Designing a minibinder against a DUF4365 domain-containing protein

A tyrosine lies on a strand of our target, a DUF4365 domain-containing protein from Planctomycetia, offering both an aromatic face and a hydroxyl. It belongs to a largely nonpolar patch with charged residues around it.

Here is the target: MGTEDTGSRGEAECHILLSELCGRRDPLFRPQFLGDKHPALDFLVILLDRPEFYFFVQVKATRLGYTKNPRRLRVSLEQAEVDQLVACPAPTYLVGVDAAARGVGYLLSVNEPRRRVASLTTKFPIDSTLLLDLQDEVVAFWTTQHTRLRNSRFRE

And here is the starting binder, 78 residues that meet the patch mainly through two helices: SSPRFRRRLLRAAERLLRAFFRKLFRMGNATADLLRHMAKAFADGWAGIALDNGNPELAKRVRRALKRVYRRYLRRLQ

Predicted structure:
Amino acid sequence: MGTEDTGSRGEAECHILLSELCGRRDPLFRPQFLGDKHPALDFLVILLDRPEFYFFVQVKATRLGYTKNPRRLRVSLEQAEVDQLVACPAPTYLVGVDAAARGVGYLLSVNEPRRRVASLTTKFPIDSTLLLDLQDEVVAFWTTQHTRLRNSRFRE
Amino acid sequence: SSPRFRRRLLRAAERLLRAFFRKLFRMGNATADLLRHMAKAFADGWAGIALDNGNPELAKRVRRALKRVYRRYLRRLQ
Repeated sequence: MGTEDTGSRGEAECHILLSELCGRRDPLFRPQFLGDKHPALDFLVILLDRPEFYFFVQVKATRLGYTKNPRRLRVSLEQAEVDQLVACPAPTYLVGVDAAARGVGYLLSVNEPRRRVASLTTKFPIDSTLLLDLQDEVVAFWTTQHTRLRNSRFRE
Repeated sequence: SSPRFRRRLLRAAERLLRAFFRKLFRMGNATADLLRHMAKAFADGWAGIALDNGNPELAKRVRRALKRVYRRYLRRLQ
């Protein structure tokens, strides 16, 4: 199977992960896929309870699994992509998808200057608890007059 | 959806795209392609919410309002 299947699966899985109900009737977020026209952003994600608030996501997916000691997903974000995410004037995240599994992804804040991501931490698995915390972080950002998100809960 | 929701959605979408564009210009990151792409993305997102609420007229109003914001900021690049 081609590498195009991995990328498309990663985008589909990210949409599913972000659409988790979290014990609610409706999901927290409405992800809007941006297509291939933006060099670094894959999703605009709107908060359904607070549609005046939003964040951005870049998706990377892999079937190559994880590193050892520490265990990190084998996706990367090159310096140019990091710089573009950091430059966004809204909260912005990397989502890494394990395309060899179902419903497995990890989140990383990319809102402050940093070096390229050589592999993705597994410290922030996407689940209901993380998504509720993510919503709170995004709401806090937009209700304060910040120009850039700092001290994200999802930094490494 | 209520008239209050409709006015809030339209105002929020327009205000948020303006704020996003102001930040892009302040950070030196604005390009014609990025402005066009982000205006379309914001429009698809918020108009999609209007459609999900059964209000295609509001969706059209959202798209028109965001197109006006895009055109205003595009002129600043040219």

The structures are computed rather than measured, so read every effect on binding as a prediction.

Trial 1. We begin with G45S, in the binder's second helix, and predicted binding is essentially unchanged. Glycine only grazes target Arg30, Gln32 and Ile46, while serine rests against the latter two. There seems to be room for a small side chain but little reward, so we keep glycine.

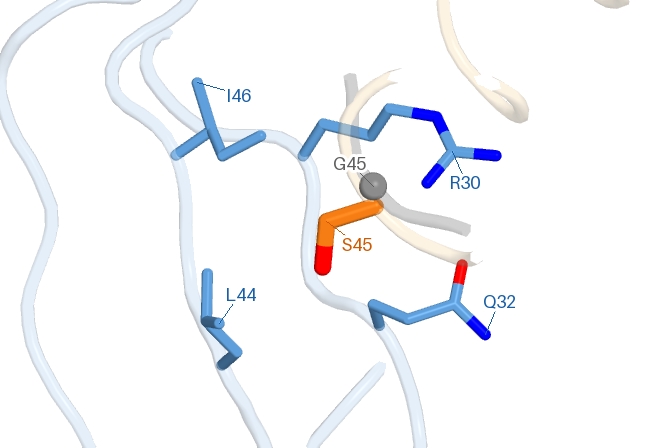
G45S is shown with the old side chain in gray, the new one in orange, and target Arg30, Gln32, Leu44 and Ile46 in blue. In every panel, a dashed line is a polar contact in that particular model; a bond that most other predictions lack is treated as absent in the text.

Trial 2. One turn along, I49D is predicted to bind far more weakly. Isoleucine lies against target Arg30 and Ile46, and with aspartate no reliable binding arrangement emerges. An acid near an arginine sounds attractive, but the lost nonpolar contact probably matters more. Isoleucine stays.

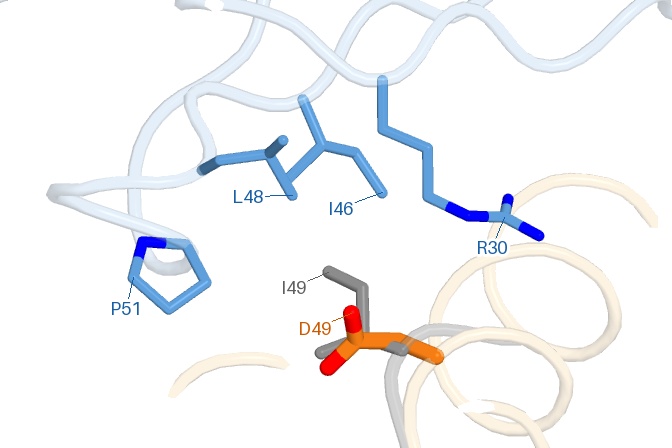
I49D is laid onto the earlier design's pose beside target Arg30, Ile46, Leu48 and Pro51.

Trial 3. In the first helix, F20E underperforms badly in silico. The phenylalanine ring meets target Phe56 and Pro89, whereas the glutamate variant cannot be placed with confidence. Burying a charge against those nonpolar rings is likely costly, and we drop the edit.

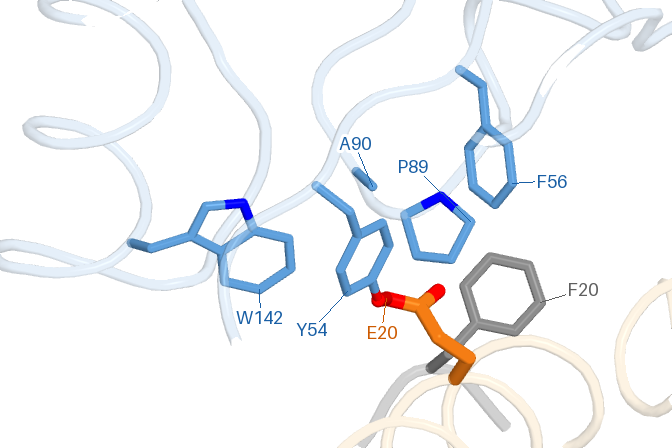
F20E appears with target Tyr54, Phe56, Pro89 and Trp142.

Trial 4. Back in the second helix, G48R is predicted to destabilize the complex severely. Glycine just brushes target Arg30, and arginine leaves no dependable model of the complex. Crowding or repulsion between like charges could be responsible. We retain glycine.

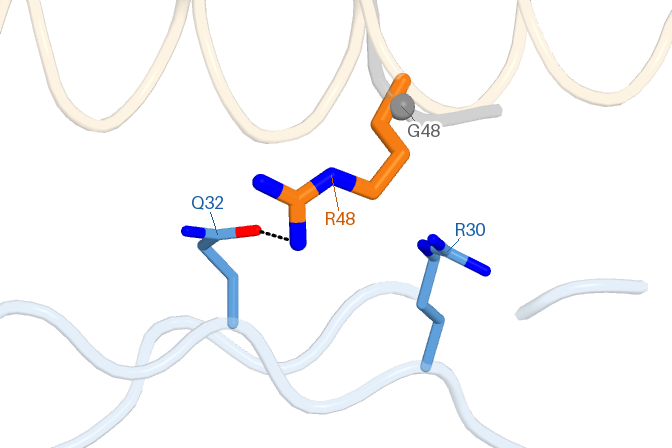
G48R is drawn near target Arg30 and Gln32.

Trial 5. With L16R, in the first helix, the binder is predicted to bind more tightly. Leucine sits against target Glu52 and Tyr54. Arginine keeps the Tyr54 contact, reaches target Trp142 and hydrogen-bonds to the Glu52 backbone. Its long stem plausibly stands in for leucine while its tip adds a polar anchor. This becomes the working design.

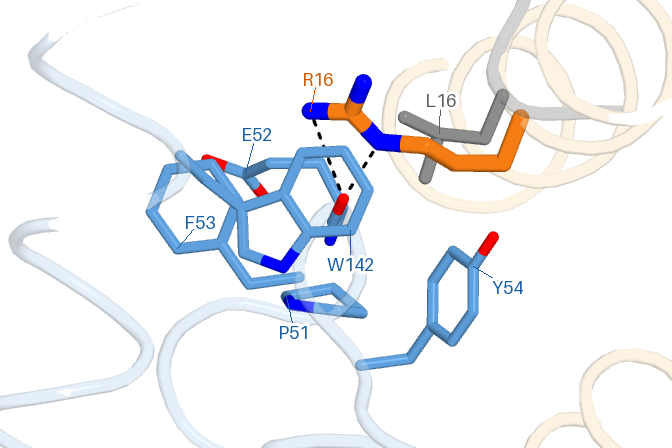
L16R is seen among target Pro51, Glu52, Tyr54 and Trp142.

Trial 6. G48R returns on this new background and underperforms in silico by a wide margin. Glycine's faint contact with target Arg30 again gives way to an uncertain placement. The gain in the other helix apparently cannot compensate, and the working design stands.

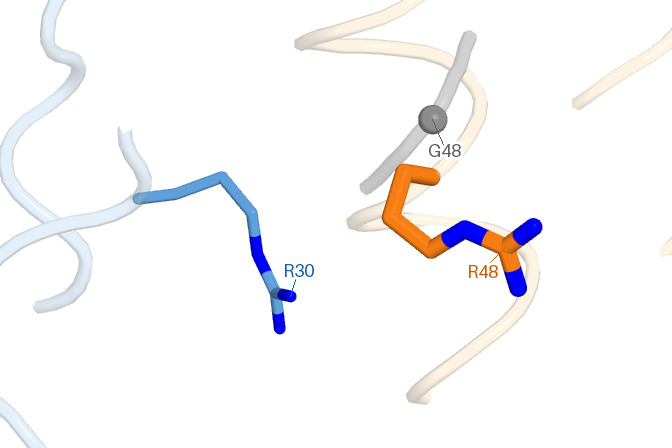
G48R is shown beside target Arg30.

Trial 7. Next comes G45Y, which is predicted to bind much more weakly. Glycine sits close to target Arg30, Gln32 and Ile46, and the tyrosine variant finds no convincing fit. A gap that accepts serine is presumably too tight for a ring, so glycine remains.

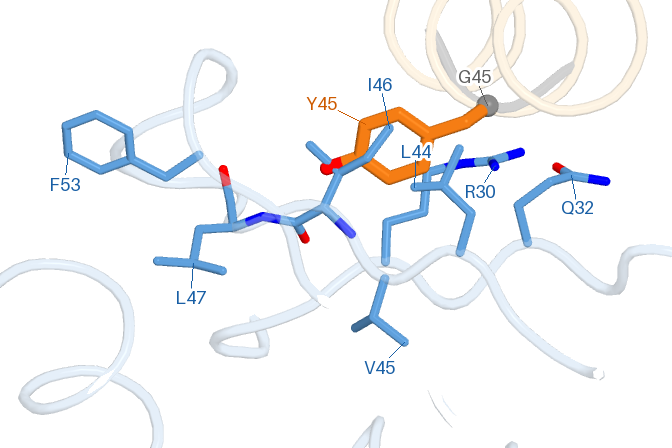
G45Y is overlaid on the earlier design's pose with target Arg30, Gln32, Leu44 and Ile46.

Trial 8. The second-helix edit W46F is predicted to destabilize the complex greatly. Tryptophan nestles against target Leu44, Ile46, Pro51 and Tyr54 and hydrogen-bonds to the Pro51 backbone. Phenylalanine is smaller and has no side-chain donor, which may explain why no trustworthy complex emerges. We keep tryptophan.

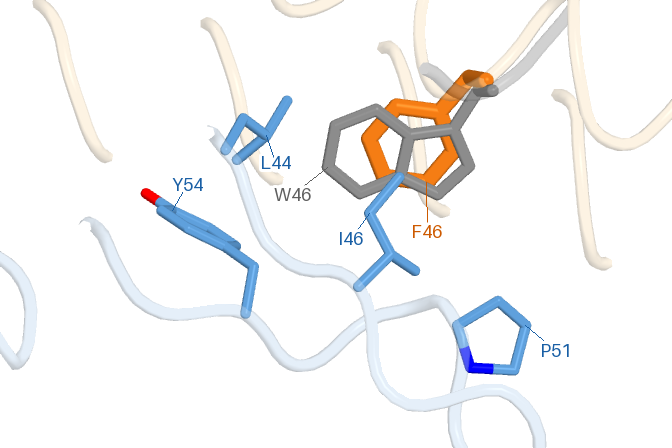
W46F is framed by target Leu44, Ile46, Pro51 and Tyr54.

Trial 9. With G45D, the binder heavily underperforms the working design in silico. Glycine skims target Arg30, Gln32 and Ile46, but aspartate leaves the binding geometry unresolved. Taken with serine and tyrosine, this suggests a space that tolerates neither bulk nor a buried acid. We set the edit aside.

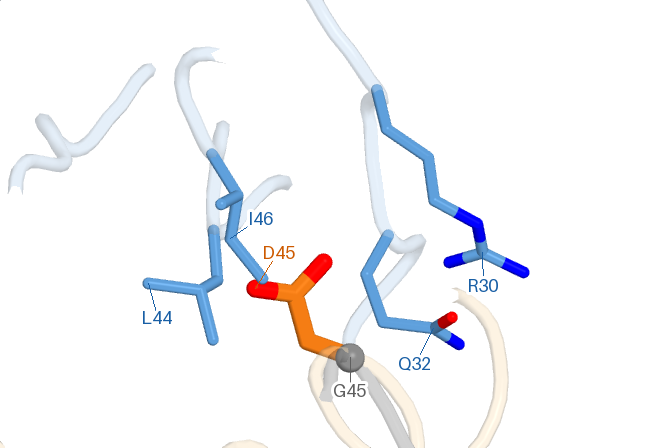
G45D is superimposed on the earlier design's pose near target Arg30, Gln32, Leu44 and Ile46.

Trial 10. Now I49E, which is predicted to bind far more weakly. In the working design, isoleucine touches target Arg30, Ile46 and Leu48. Glutamate, like aspartate, yields no credible placement, so extra reach does not seem to make an acid suitable here. Isoleucine stays again.

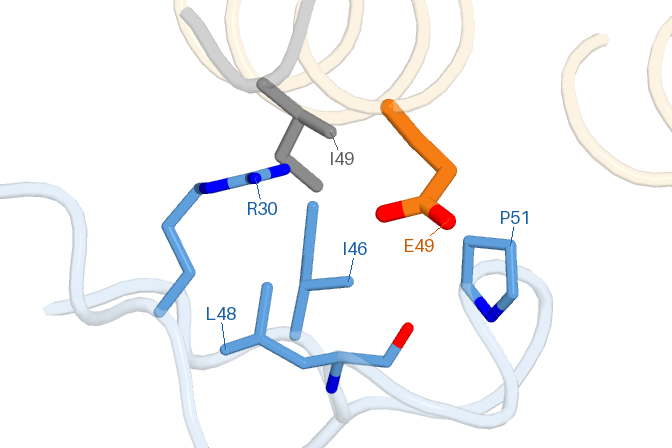
I49E appears beside target Arg30, Ile46, Leu48 and Pro51.

Trial 11. Together, K23M in the first helix and D52R in the second are predicted to destabilize the complex sharply. Methionine keeps lysine's contact with target Pro89 and adds target Phe56. Arginine trades aspartate's salt bridge with target Arg30 for a hydrogen bond to the target's Leu48 backbone. The binder also shifts: its Asn29 and Asp33 gain target His38 and Lys37, while its Leu9, Ala12 and Arg16 lose their packing against target Pro51, Glu52 and Tyr54. The broken salt bridge is a reasonable suspect, but we cannot separate the edits, and neither is kept.

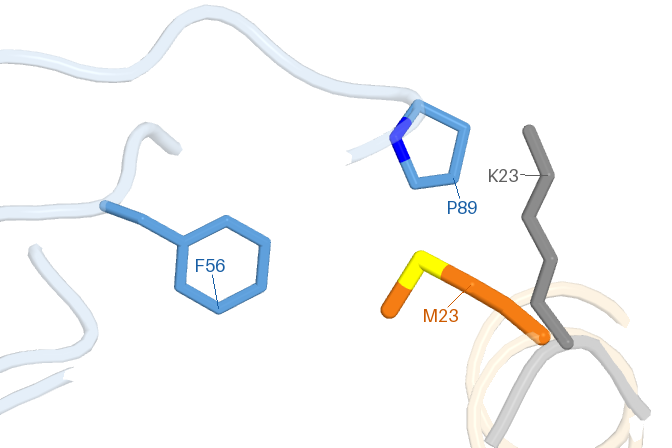
K23M is shown with target Phe56 and Pro89, the old binder laid onto the new pose.

Trial 12. For F20R, the prediction is much weaker binding. Phenylalanine's fit against target Phe56 and Pro89 is replaced by no well-defined arrangement. Both signs of charge have now fared poorly, which points to a nonpolar preference, and phenylalanine remains.

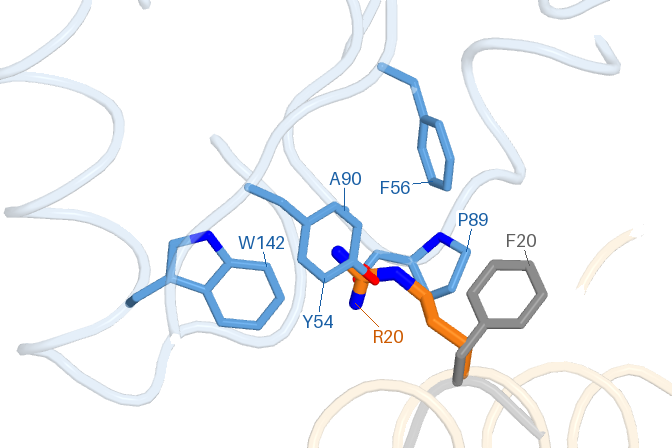
F20R is laid onto the earlier design's pose among target Tyr54, Phe56, Pro89 and Trp142.

Trial 13. In the loop between the helices, N29Q outperforms the working design in silico. Asparagine scarcely reaches target Ala87, glutamine holds no consistent contact, and binder Met27 loses its own contact with Ala87. The contacts do not explain this gain. We carry the edit forward alongside L16R.

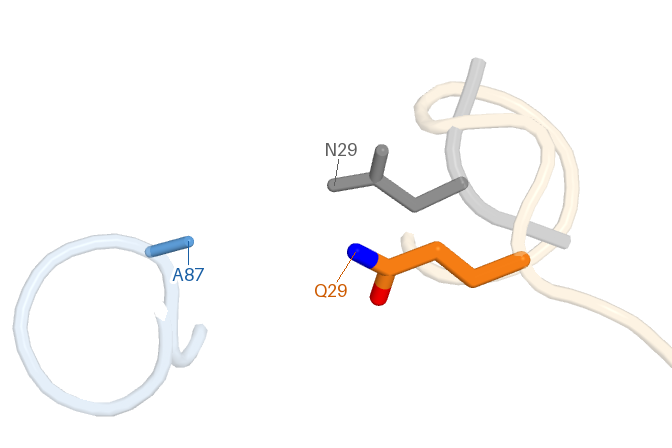
N29Q is drawn with target Ala87.

Trial 14. Combining F20H with D44K gives a binder predicted to bind more weakly. Histidine preserves the ring contacts with target Phe56 and Pro89 and hydrogen-bonds to target Tyr54. In the second helix, lysine touches target Gln32 as aspartate does, and bonds to the target's Leu34 backbone. Meanwhile binder His37 exchanges target Lys37 for His38, and binder Phe42 loses target Leu44. The new hydrogen bonds may not repay the cost of stripping water from polar groups, though either edit could be responsible. We keep neither.

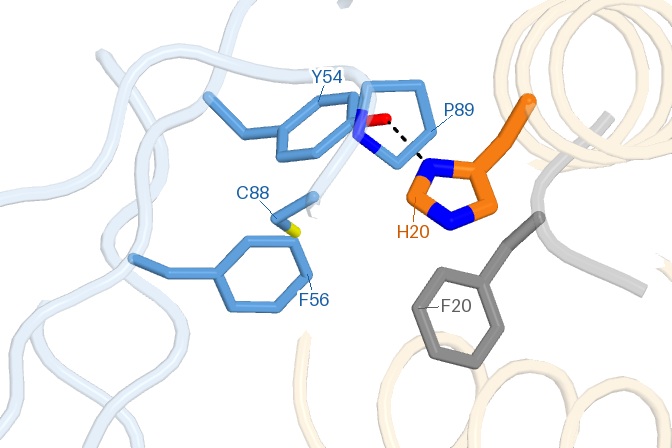
F20H is seen with target Tyr54, Phe56, Cys88 and Pro89.

Trial 15. W46Y performs about level with the working design in silico. Tyrosine gives up tryptophan's contacts with target Leu44 and Tyr54, but holds target Ile46, leans on target Pro51 and preserves the hydrogen bond to its backbone. Recall phenylalanine, which differs from tyrosine only by the hydroxyl: the comparison suggests that the donor matters more than ring size. With nothing gained, tryptophan stays.

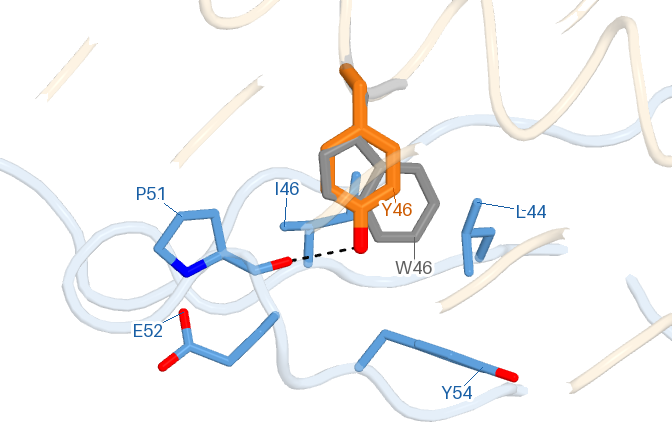
W46Y appears among target Leu44, Ile46, Pro51 and Tyr54.

Trial 16. A turn earlier in that helix, F42S is predicted to destabilize the complex substantially. Phenylalanine covers target Leu44 and Tyr54, and the serine variant cannot be positioned reliably. A small polar group probably leaves this patch unfilled, so we keep the ring.

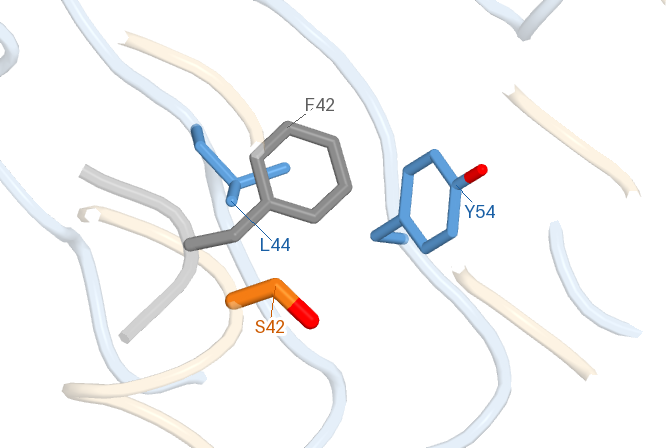
F42S is shown against target Leu44 and Tyr54.

Trial 17. With K23Y in the first helix and N53R in the second, the binder is predicted to bind far more tightly. Lysine touches only target Pro89, whereas tyrosine spreads across target Ala87, Cys88 and Pro89 and hydrogen-bonds to the Gln84 backbone. Asparagine has no lasting partner, whereas arginine bonds to the target's Leu48 backbone. Binder Ala19 and Met27 gain target Pro89 and Gln84, binder Phe20 trades Pro89 for target Leu41, and binder Asp44 loses target Gln32. Either edit or both could supply the gain, and both join the working design.

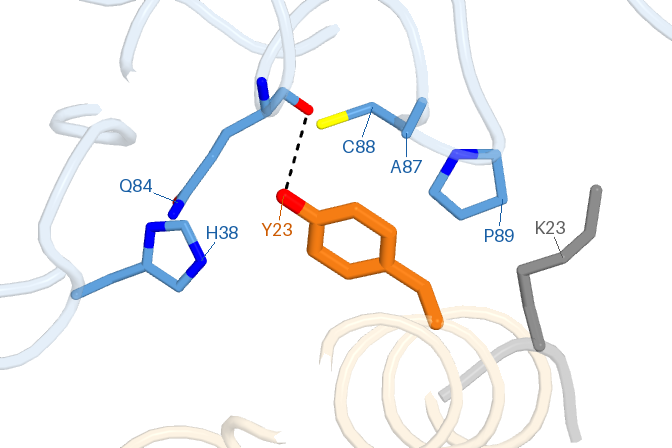
K23Y is drawn with target His38, Gln84, Ala87, Cys88 and Pro89.

The best design of the series carries L16R, K23Y, N29Q and N53R. It is predicted to bind far more tightly than the start, and its interface is modeled with confidence. In this model, binder Gln29 does find hydrogen-bond partners, target His38 and Gln84.

Here is its sequence: SSPRFRRRLLRAAERRLRAFFRYLFRMGQATADLLRHMAKAFADGWAGIALDRGNPELAKRVRRALKRVYRRYLRRLQ

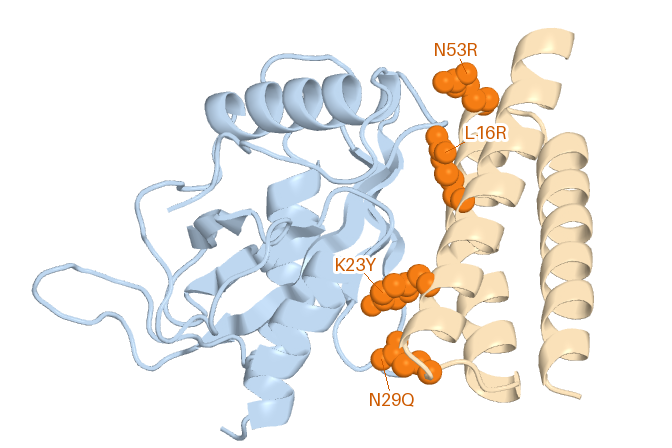
The whole final complex shows the target in pale blue and the binder in pale orange, with side chains that differ from the start as orange spheres.

So what does this target want from a binder? The predictions favor a nonpolar center, with binder Phe20 and Phe42 covering the area around target Leu44 and Phe56, and binder Ile49 against target Arg30 and Ile46. At binder position 46 they favor an aromatic side chain that can donate a hydrogen bond, either tryptophan or tyrosine.

Around that center, they favor long side chains that reach the target's backbone: binder Arg16, and Tyr23 with Arg53, tested only as a pair. Glutamine is preferred to asparagine at binder position 29, for uncertain reasons. Keeping the salt bridge from binder Asp52 to target Arg30 looks prudent, though no trial isolates it.

Finally, the predictions argue against charge at binder position 20, acids at 49, serine at 42 and phenylalanine at 46. Where the second helix passes close to the target, they favor staying small, with glycine or serine at binder position 45 and glycine rather than arginine at 48.